Biochemist: How does a small protein grip a site where greasy side chains, including an exposed tryptophan, lie among serines, an arginine and a glutamate? It has to cover the nonpolar surface without stranding the charges. The target is a STAS/SEC14 domain-containing protein from Archangium, possibly just one domain of it.

The target sequence: MNRAAPFTFDDSLWPLLGVRLTGELSRQEFEAYLDRSTQYLQRGEQHVCIFDLSALWLLSSEQRQRHALWLEKNAALMRRTLLGLAYVITSPTVVLTMSVIFHFRPPPVPYTLVTRLDAARAWAAWHLDEAGLRAQAERVRSQLYEGTFVGTGSGRGPAQLSGPC

The starting design, a 69-residue minibinder with three helices: MEFKIKGETKEEALEVIYLLFSYLNSIDVENLEEEYIKTGDLILKVIHDIIKANGVTKEEVEEYEKRKQ

Modelled complex:
């Protein structure tokens, strides 16, 4: 079995951008992730990001600091282009990792932490709606998880997290 | 500052990593005070340095955690 990709970007439902971080990234992989993130911002188009961090293990101290500097450098562009950031996180250690980054430089746009991908998609669709991108929001809402099933997720609201951050 | 701990065995390193992760997992992340963020940042660095110094994998940590439960 090949090693899972350390990061992926999925723009198939643009203006929804999906980003997934997996395991631990090398220095080169982390810089490539930041460069690719910058490229999406430079499109200059309104969009919402979902960061699926459910498979993230660790970021080094250097990477946490580097990410905070990246947020600072790109804050103005993010305010012009990003409608919101939804983080899918299932580990207190990863919540802490993100909290350290945000302590040094908070995200300049609305964000939420949720435990499930479907909750992130609902949140993202809501932000697309609020921005007047209703057809795009409906495409996001209509996306079905393969293998969903009798009773699972069906007819239920998103998983409850205590409060928005 | 760089924290490198070389255990006499990989098992010793896994035990320390487990205890430090256990502490981090006990933190009430919904109400993080600045002091916990600073302490957590340091502990995350220590965990990472011990992992690298001892060649520990995620799978080994997960397996160790199962043995402790």
């Amino acid at each position: 079995m090949n090693r899972a990709a350390p990061f992926t970007f999925d723009d198939s439902l643009w203006p929804l951008l999906g980003v997934r971080l997996t395991g631990e990234l090398s220095r080169q992989e982390f810089e490539a992730y930041l460069d690719r993130s910058t490229q999406y911002l430079q499109r200059g188009e309104q969009h919402v990001c979902i960061f699926d961090l459910s498979a993230l293990w660790l970021l080094s101290s250097e990477q946490r600091q580097r990410h905070a500097l990246w947020l600072e450098k790109n804050a103005a562009l993010m305010r012009r282009t990003l409608l919101g950031l939804a983080y899918v996180i299932t580990s207190p250690t990863v919540v802490l990792t993100m909290s350290v980054i945000f302590h040094f430089r908070p995200p300049p746009v609305p964000y939420t932490l949720v435990t499930r991908l479907d909750a992130a998609r609902a949140w993202a669709a809501w932000h697309l709606d609020e921005a007047g991108l209703r057809a795009q929001a409906e495409r996001v809402r209509s996306q079905l998880y393969e293998g969903t099933f009798v009773g699972t997720g069906s007819g239920r609201g998103p998983a409850q997290l205590s409060g928005p951050c | 500052m760089e924290f490198k701990i070389k255990g006499e065995t990989k098992e010793e390193a896994l035990e320390v990593i487990y205890l430090l992760f256990s502490y981090l997992n006990s933190i009430d992340v919904e109400n993080l005070e600045e002091e916990y963020i600073k302490t957590g940042d340091l502990i995350l660095k220590v965990i990472h340095d011990i992992i690298k110094a001892n060649g520990v994998t995620k799978e080994e940590v997960e397996e160790y955690e199962k043995r402790k439960q």

Structural biologist: The structures and binding effects are all model predictions, so experiments might show something different. We compare each variant with the reference, the best design so far, which at first is the starting one.

Biochemist: What does K58E do in the binder's third helix?

Structural biologist: Predicted affinity is much lower. Binder Lys58 rests against target Trp57, whereas the glutamate variant has no reliable placement on the target. A negative charge may be a poor neighbor for that electron-rich ring.

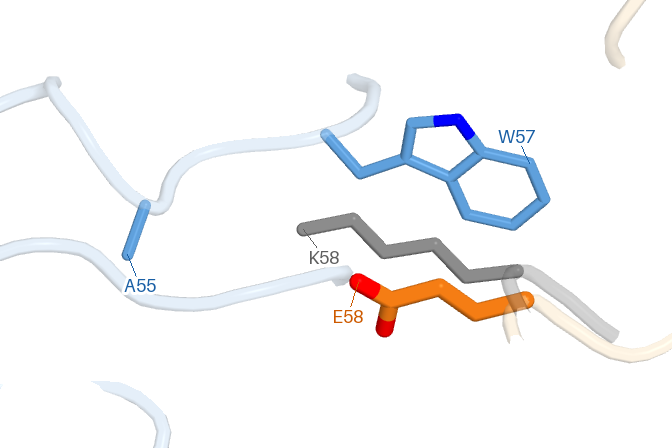
K58E overlaid on the reference pose near target Ala55 and Trp57, with the old side chain gray, the new one orange and target residues blue. Each close-up shows one of several predicted models, with close polar atoms joined by dashes; the description keeps to bonds found in a majority of the models.

Biochemist: And L44I, in the second helix?

Structural biologist: It also lowers predicted affinity sharply. Binder Leu44 sits against target Arg64 and Leu96, and with isoleucine the docking becomes uncertain. The two are isomers, so shape is the likely issue: isoleucine branches right beside the backbone.

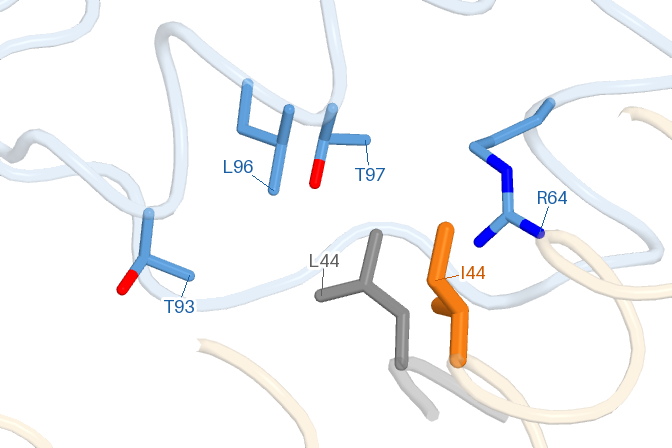
L44I with target Arg64, Thr93, Leu96 and Thr97.

Biochemist: What about H48N, one turn further along?

Structural biologist: Predicted affinity is lower. Binder His48 hydrogen-bonds to target Glu24 and lies against Leu58 and Ser60. Asparagine only grazes that loop, and the salt bridge from binder Lys52 to target Glu24 disappears too. A small amide probably covers too little surface.

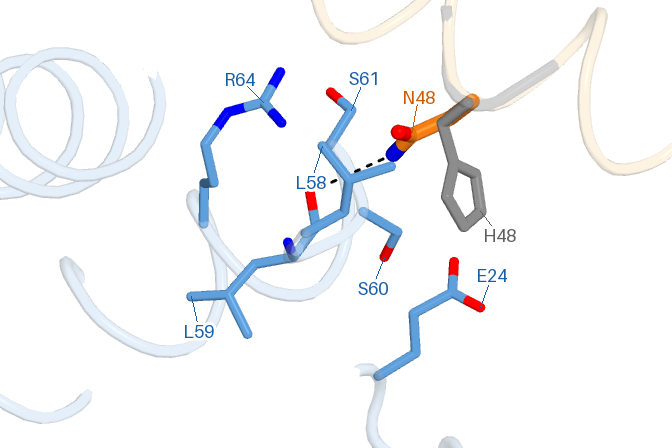
H48N with target Glu24, Leu58, Leu59, Ser60, Ser61 and Arg64.

Biochemist: How do N25L and V61L fare together?

Structural biologist: The pair gives much lower predicted affinity. Binder Asn25, in the first helix, brushes target Pro92 and Thr93, while binder Val61, in the third, meets target Trp57. The variant has no dependable binding mode, and either leucine could be responsible.

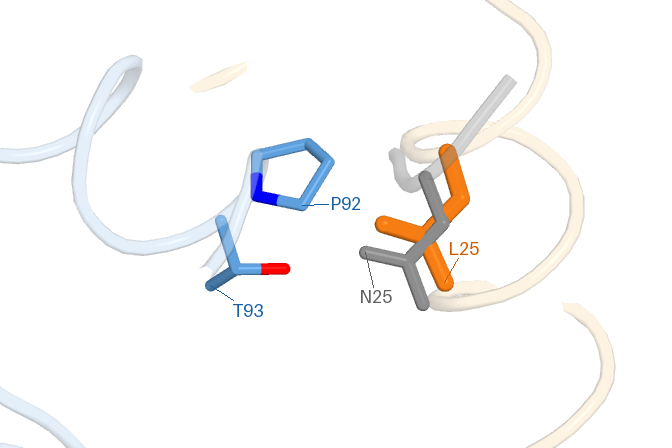
N25L overlaid on the reference pose beside target Pro92 and Thr93.

Biochemist: What happens with L44W?

Structural biologist: Predicted affinity falls a long way. Leucine's fit against target Arg64 and Leu96 gives way to an uncertain complex. The indole is presumably too bulky, which again suggests a space with strict shape requirements.

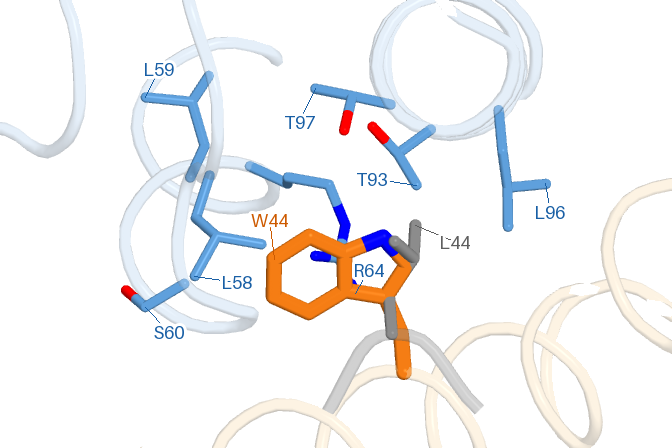
L44W with target Leu58, Leu59, Ser60, Arg64, Thr93, Leu96 and Thr97.

Biochemist: And H48Y with I51V?

Structural biologist: Predicted affinity is higher, so this becomes the reference. Binder Tyr48 gives up histidine's hydrogen bond to target Glu24 but lies along Leu58, Leu59 and Ser60. Binder Val51 keeps isoleucine's contact with target Trp57, and binder Ile47 now reaches target Leu58. The broader ring may cover the loop better, though the valine could also contribute.

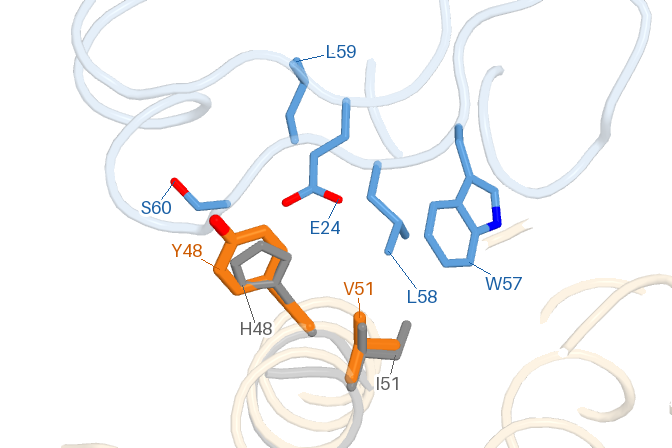
H48Y and I51V with target Glu24, Trp57, Leu58, Leu59 and Ser60.

Biochemist: What comes of K4N, F21K and V46L?

Structural biologist: They leave predicted affinity far lower, with no trustworthy pose. Binder Lys4 and Val46 have no lasting target contacts, but Phe21, in the first helix, nestles against target Trp57, Leu58 and Thr93. Putting a charge into that largely nonpolar patch is a plausible cause, although the other substitutions might disturb the fold.

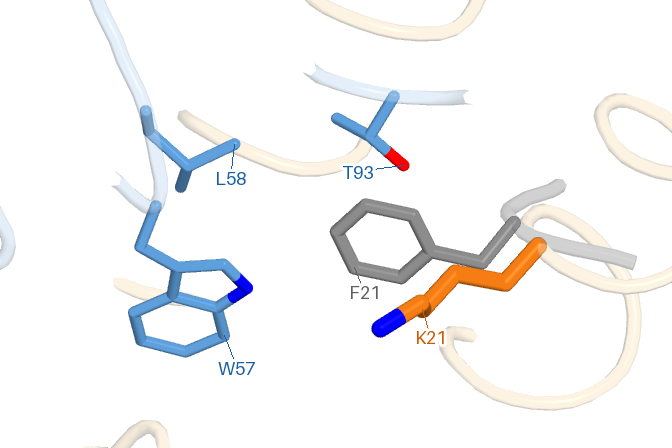
F21K with target Trp57, Leu58 and Thr93.

Biochemist: How about L24I, V29L and L42I?

Structural biologist: This set has higher predicted affinity, and all three carry forward. Binder Ile24 keeps leucine's contact with target Leu96 and adds Pro92. In the following binder loop, Leu29 retains valine's contacts with target Pro92 and Val95 and adds Leu96, which binder Leu32 largely lets go. Binder position 42 stays off the interface. Fuller coverage of this hydrophobic helix may explain the gain, but no substitution is isolated.

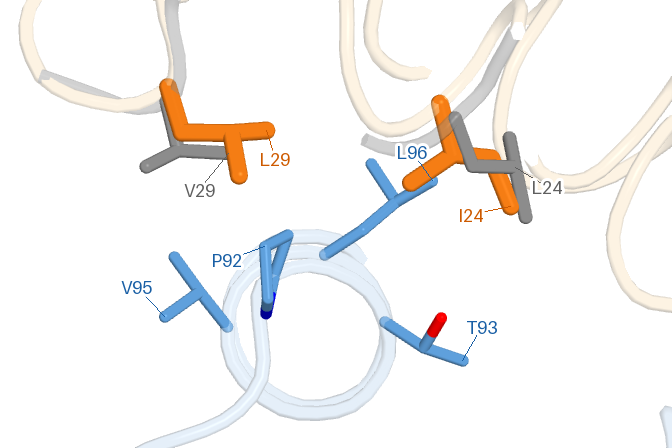
V29L and L24I with target Pro92, Thr93, Val95 and Leu96.

Biochemist: What is the effect of G7M with K45E?

Structural biologist: A large drop in predicted affinity. Binder loop position 7 makes no steady target contact with either residue, and in the second helix Glu45 touches target Ser61 just as lysine does. The contacts don't explain the loss. Replacing a loop glycine might strain the binder's backbone.

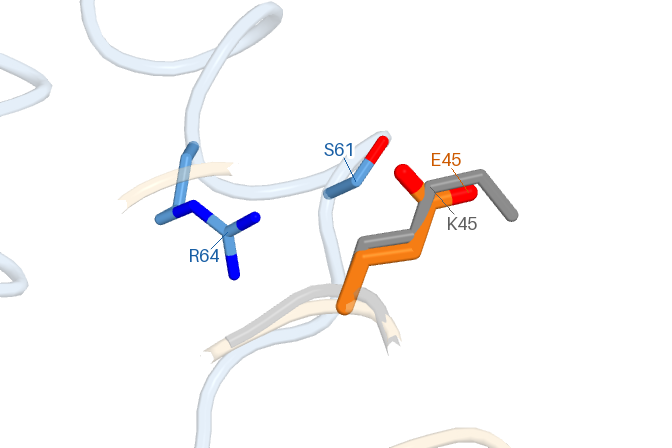
K45E with target Ser61 and Arg64.

Biochemist: And N25D, E34M and V51I?

Structural biologist: Predicted affinity is much lower, and the binder's position is unresolved. In the reference, binder Asn25 skims target Pro92, Glu34 meets target His103, and Val51 meets target Trp57. Isoleucine contacts that tryptophan in the starting design, so I lean toward the new aspartate or the lost glutamate as the cause.

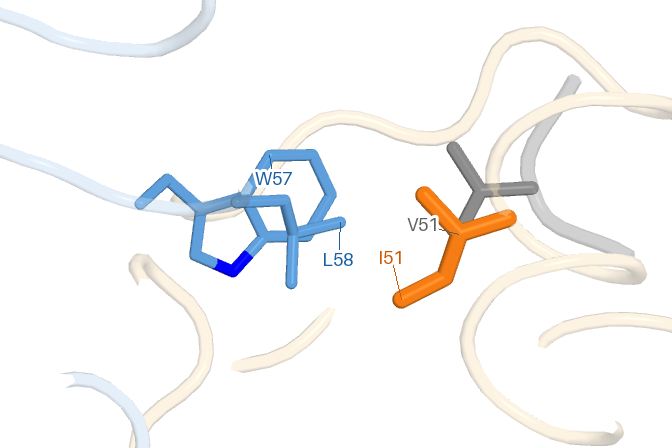
V51I overlaid on the reference pose beside target Trp57 and Leu58.

Biochemist: What do L32A and Y48V do?

Structural biologist: They lower predicted affinity substantially. Binder loop residue Leu32 only grazes target Leu96 and Ser99, whereas Tyr48 covers target Leu58 through Ser60. Neither replacement holds a contact. The binder shifts, separating its Leu29 from target Pro92 and its Lys52 from target Glu24. Losing the ring seems the likelier cause.

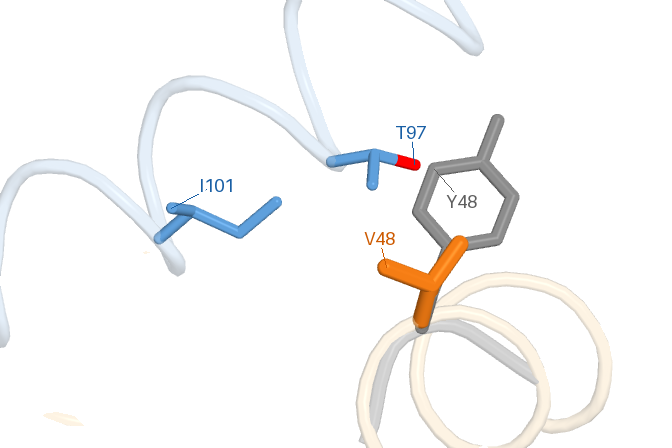
Y48V near target Thr97 and Ile101, with the reference binder overlaid on the new pose.

Biochemist: What about L29W, G40F and K58Y?

Structural biologist: Here too predicted affinity is far lower, and no convincing complex emerges. Binder Leu29 fits against target Pro92, Val95 and Leu96, Gly40 in the second helix just touches target Leu96, and Lys58 lies on target Trp57. Any of the new rings could crowd the interface, particularly where glycine has no side chain at all.

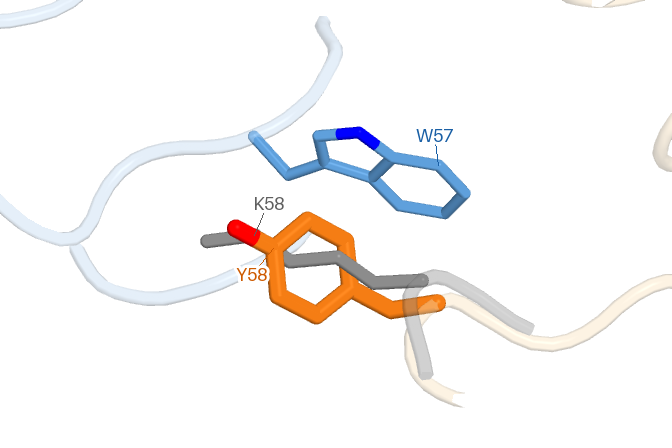
K58Y overlaid on the reference pose beside target Trp57.

Biochemist: How does Y36Q, in the second helix, compare?

Structural biologist: Predicted affinity is higher, making this the new reference. Neither tyrosine nor glutamine keeps in contact with the target, so the interface offers no explanation. Glutamine is well suited to helices and may help the binder hold its shape.

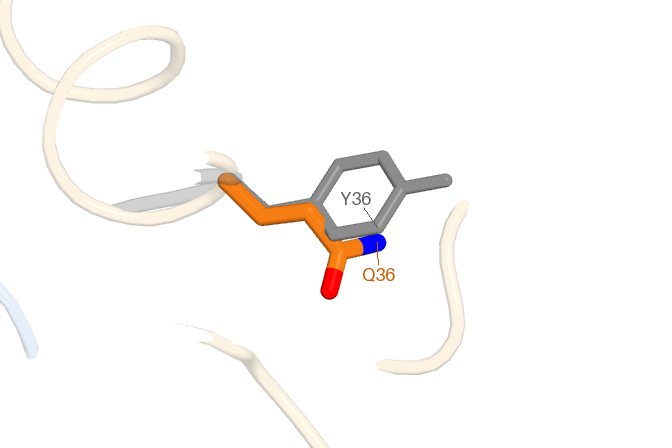
Y36Q, with no target residue close enough to be drawn.

Biochemist: And D41Y with Y48L?

Structural biologist: Together they give much lower predicted affinity and no reliable pose. Binder Asp41 forms a salt bridge and a backbone hydrogen bond with target Arg64, and touches Val100. Tyrosine cannot supply that charge, while leucine removes the ring lying along target Leu58 through Ser60. Either loss might be enough.

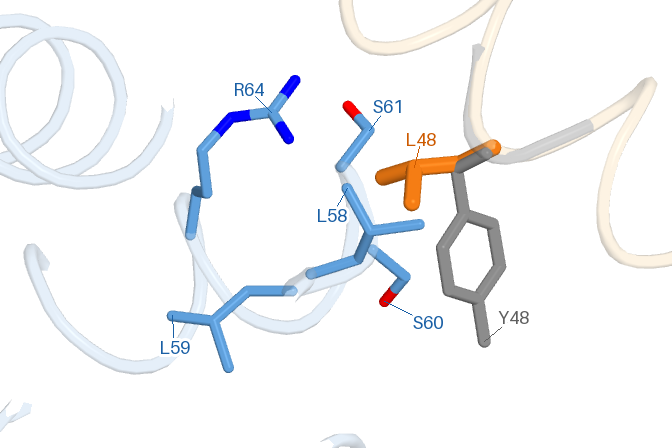
Y48L overlaid on the reference pose with target Leu58, Leu59, Ser60, Ser61 and Arg64.

Biochemist: What does L44V do?

Structural biologist: Predicted affinity drops steeply. Binder Leu44 in this reference meets target Arg64, Leu96 and Thr97. Valine keeps Arg64 but trades the others for Thr93. Binder Leu32 settles onto target Leu96, while binder Ile37 loses target His103. With isoleucine and tryptophan also faring poorly, the site seems to need leucine's particular reach and branching.

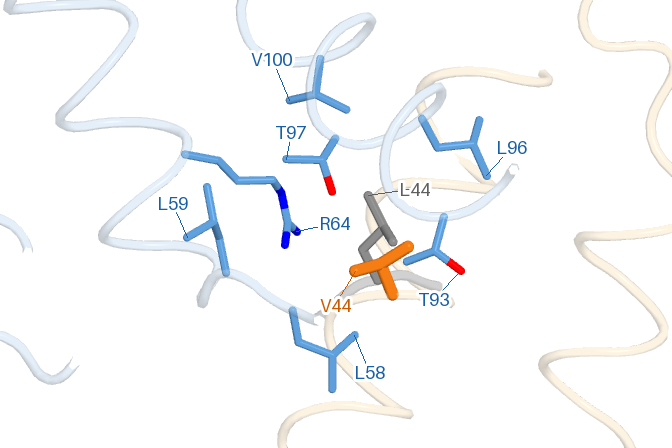
L44V with target Leu58, Leu59, Arg64, Thr93, Leu96, Thr97 and Val100.

Biochemist: What about N25R, V51M and T57F?

Structural biologist: The result is far lower predicted affinity. Binder Asn25 and loop residue Thr57 lose their light contacts with target Pro92 and Trp57, respectively. Binder Met51 only skims target Trp57 and Leu58, where valine sits snugly. Binder Leu44, Ile47 and Tyr48 also lose target Thr97, Leu58 and Leu59, in that order. The larger side chains may loosen the second helix's seating.

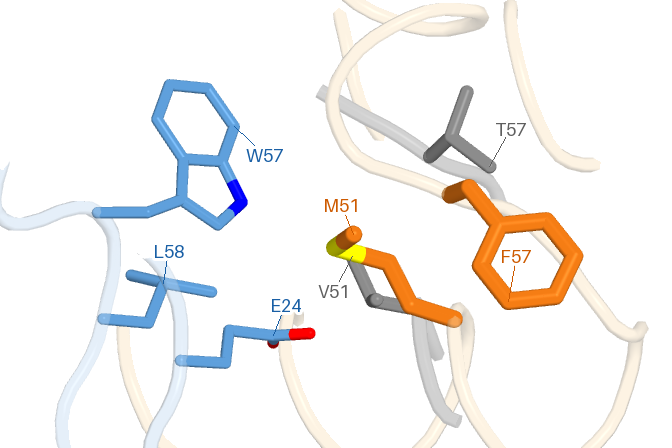
V51M and T57F with target Glu24, Trp57 and Leu58.

Biochemist: And F21M with K58Q?

Structural biologist: Predicted affinity is essentially unchanged, and the reference stays. Binder Met21 touches target Trp57 and Thr93 more lightly than phenylalanine does, while binder Gln58 still lies against target Trp57. Unless the effects cancel, neither the ring nor the positive charge is essential. That suggests the trouble with K58E is the added negative charge.

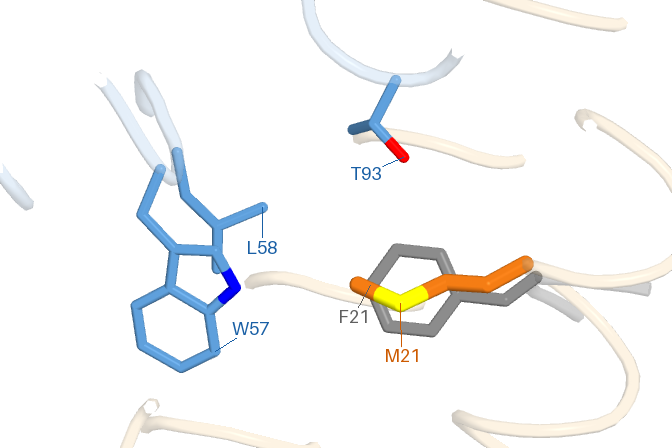
F21M with target Trp57, Leu58 and Thr93.

Biochemist: How do N25T, L44I and Y48F fare?

Structural biologist: Predicted affinity is considerably lower. Binder Thr25 meets target Leu96, where asparagine brushes Pro92. Binder Ile44 keeps target Arg64 but exchanges Leu96 and Thr97 for Val100. Binder Phe48 holds only target Leu58, and binder Phe21 loses target Trp57. L44I is already harmful alone, so this says little about tyrosine's hydroxyl.

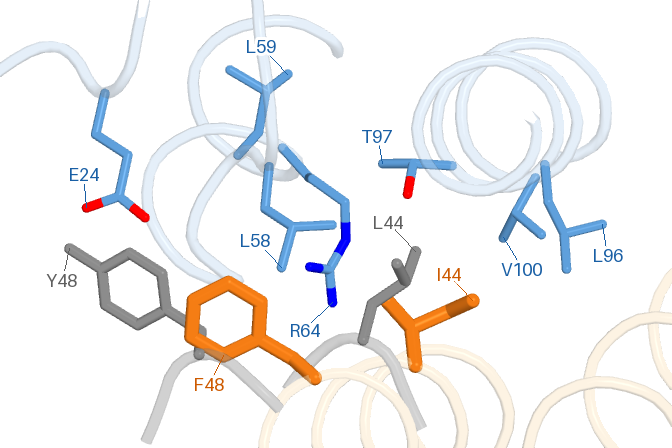
L44I and Y48F with target Glu24, Leu58, Leu59, Arg64, Leu96, Thr97 and Val100.

Biochemist: What happens with I43V and K45E?

Structural biologist: Predicted affinity stays about level, so neither is kept. Binder position 43 remains off the interface. Binder Glu45 preserves lysine's contact with target Ser61 and adds a hydrogen bond to its backbone, with no net benefit. Since K45E is tolerated here, G7M is the likelier culprit in the earlier pair.

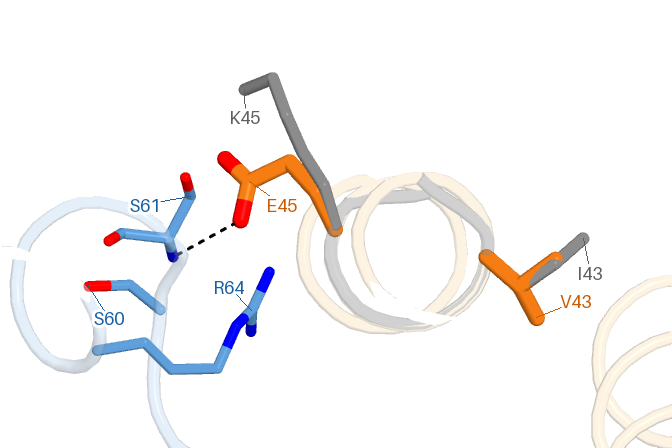
K45E and I43V with target Ser60, Ser61 and Arg64.

Biochemist: Which design comes out best overall?

Structural biologist: The one carrying L24I, V29L, Y36Q, L42I, H48Y and I51V. Its modelled interface is confident, and its predicted affinity is much higher than the starting design's.

Its sequence: MEFKIKGETKEEALEVIYLLFSYINSIDLENLEEEQIKTGDIILKVIYDIVKANGVTKEEVEEYEKRKQ

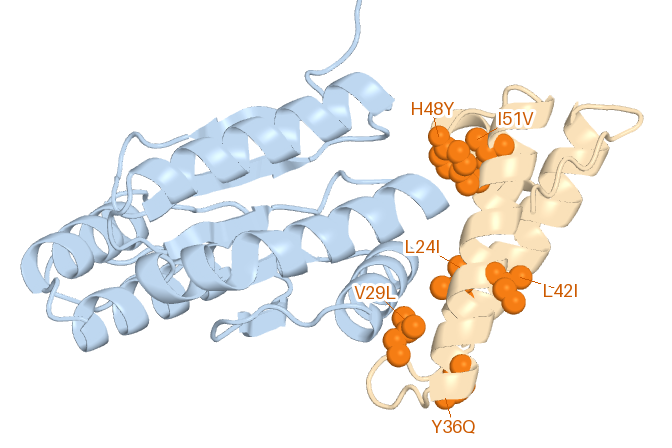
The whole final complex, with the target pale blue, the binder pale orange and side chains that differ from the start as orange spheres.

Biochemist: So what does this target want from a binder?

Structural biologist: The predictions favor a closely fitted second helix, with leucine at binder position 44 against target Arg64, Leu96 and Thr97, and tyrosine at 48 along target Leu58 through Ser60. On either side, the best design keeps Asp41 paired with target Arg64 and Lys52 with target Glu24, though neither is tested alone. Its Glu34 and Ile37 meet target His103.

Aliphatic side chains at binder positions 24 and 29 suit the patch around target Pro92 and Leu96. Target Trp57 and Leu58 are covered by binder Phe21, Ile47, Val51, Val61 and Lys58, with methionine at 21 and glutamine at 58 tolerated together. Away from the interface, glutamine is favored over tyrosine at binder position 36.

The clearest things to avoid in the binder are isoleucine, valine or tryptophan at 44, asparagine at 48 and glutamate at 58. With less certainty, since the evidence comes from combined substitutions, the predictions also disfavor lysine at 21, aliphatic residues at 48, and bulky replacements for Gly7 or Gly40.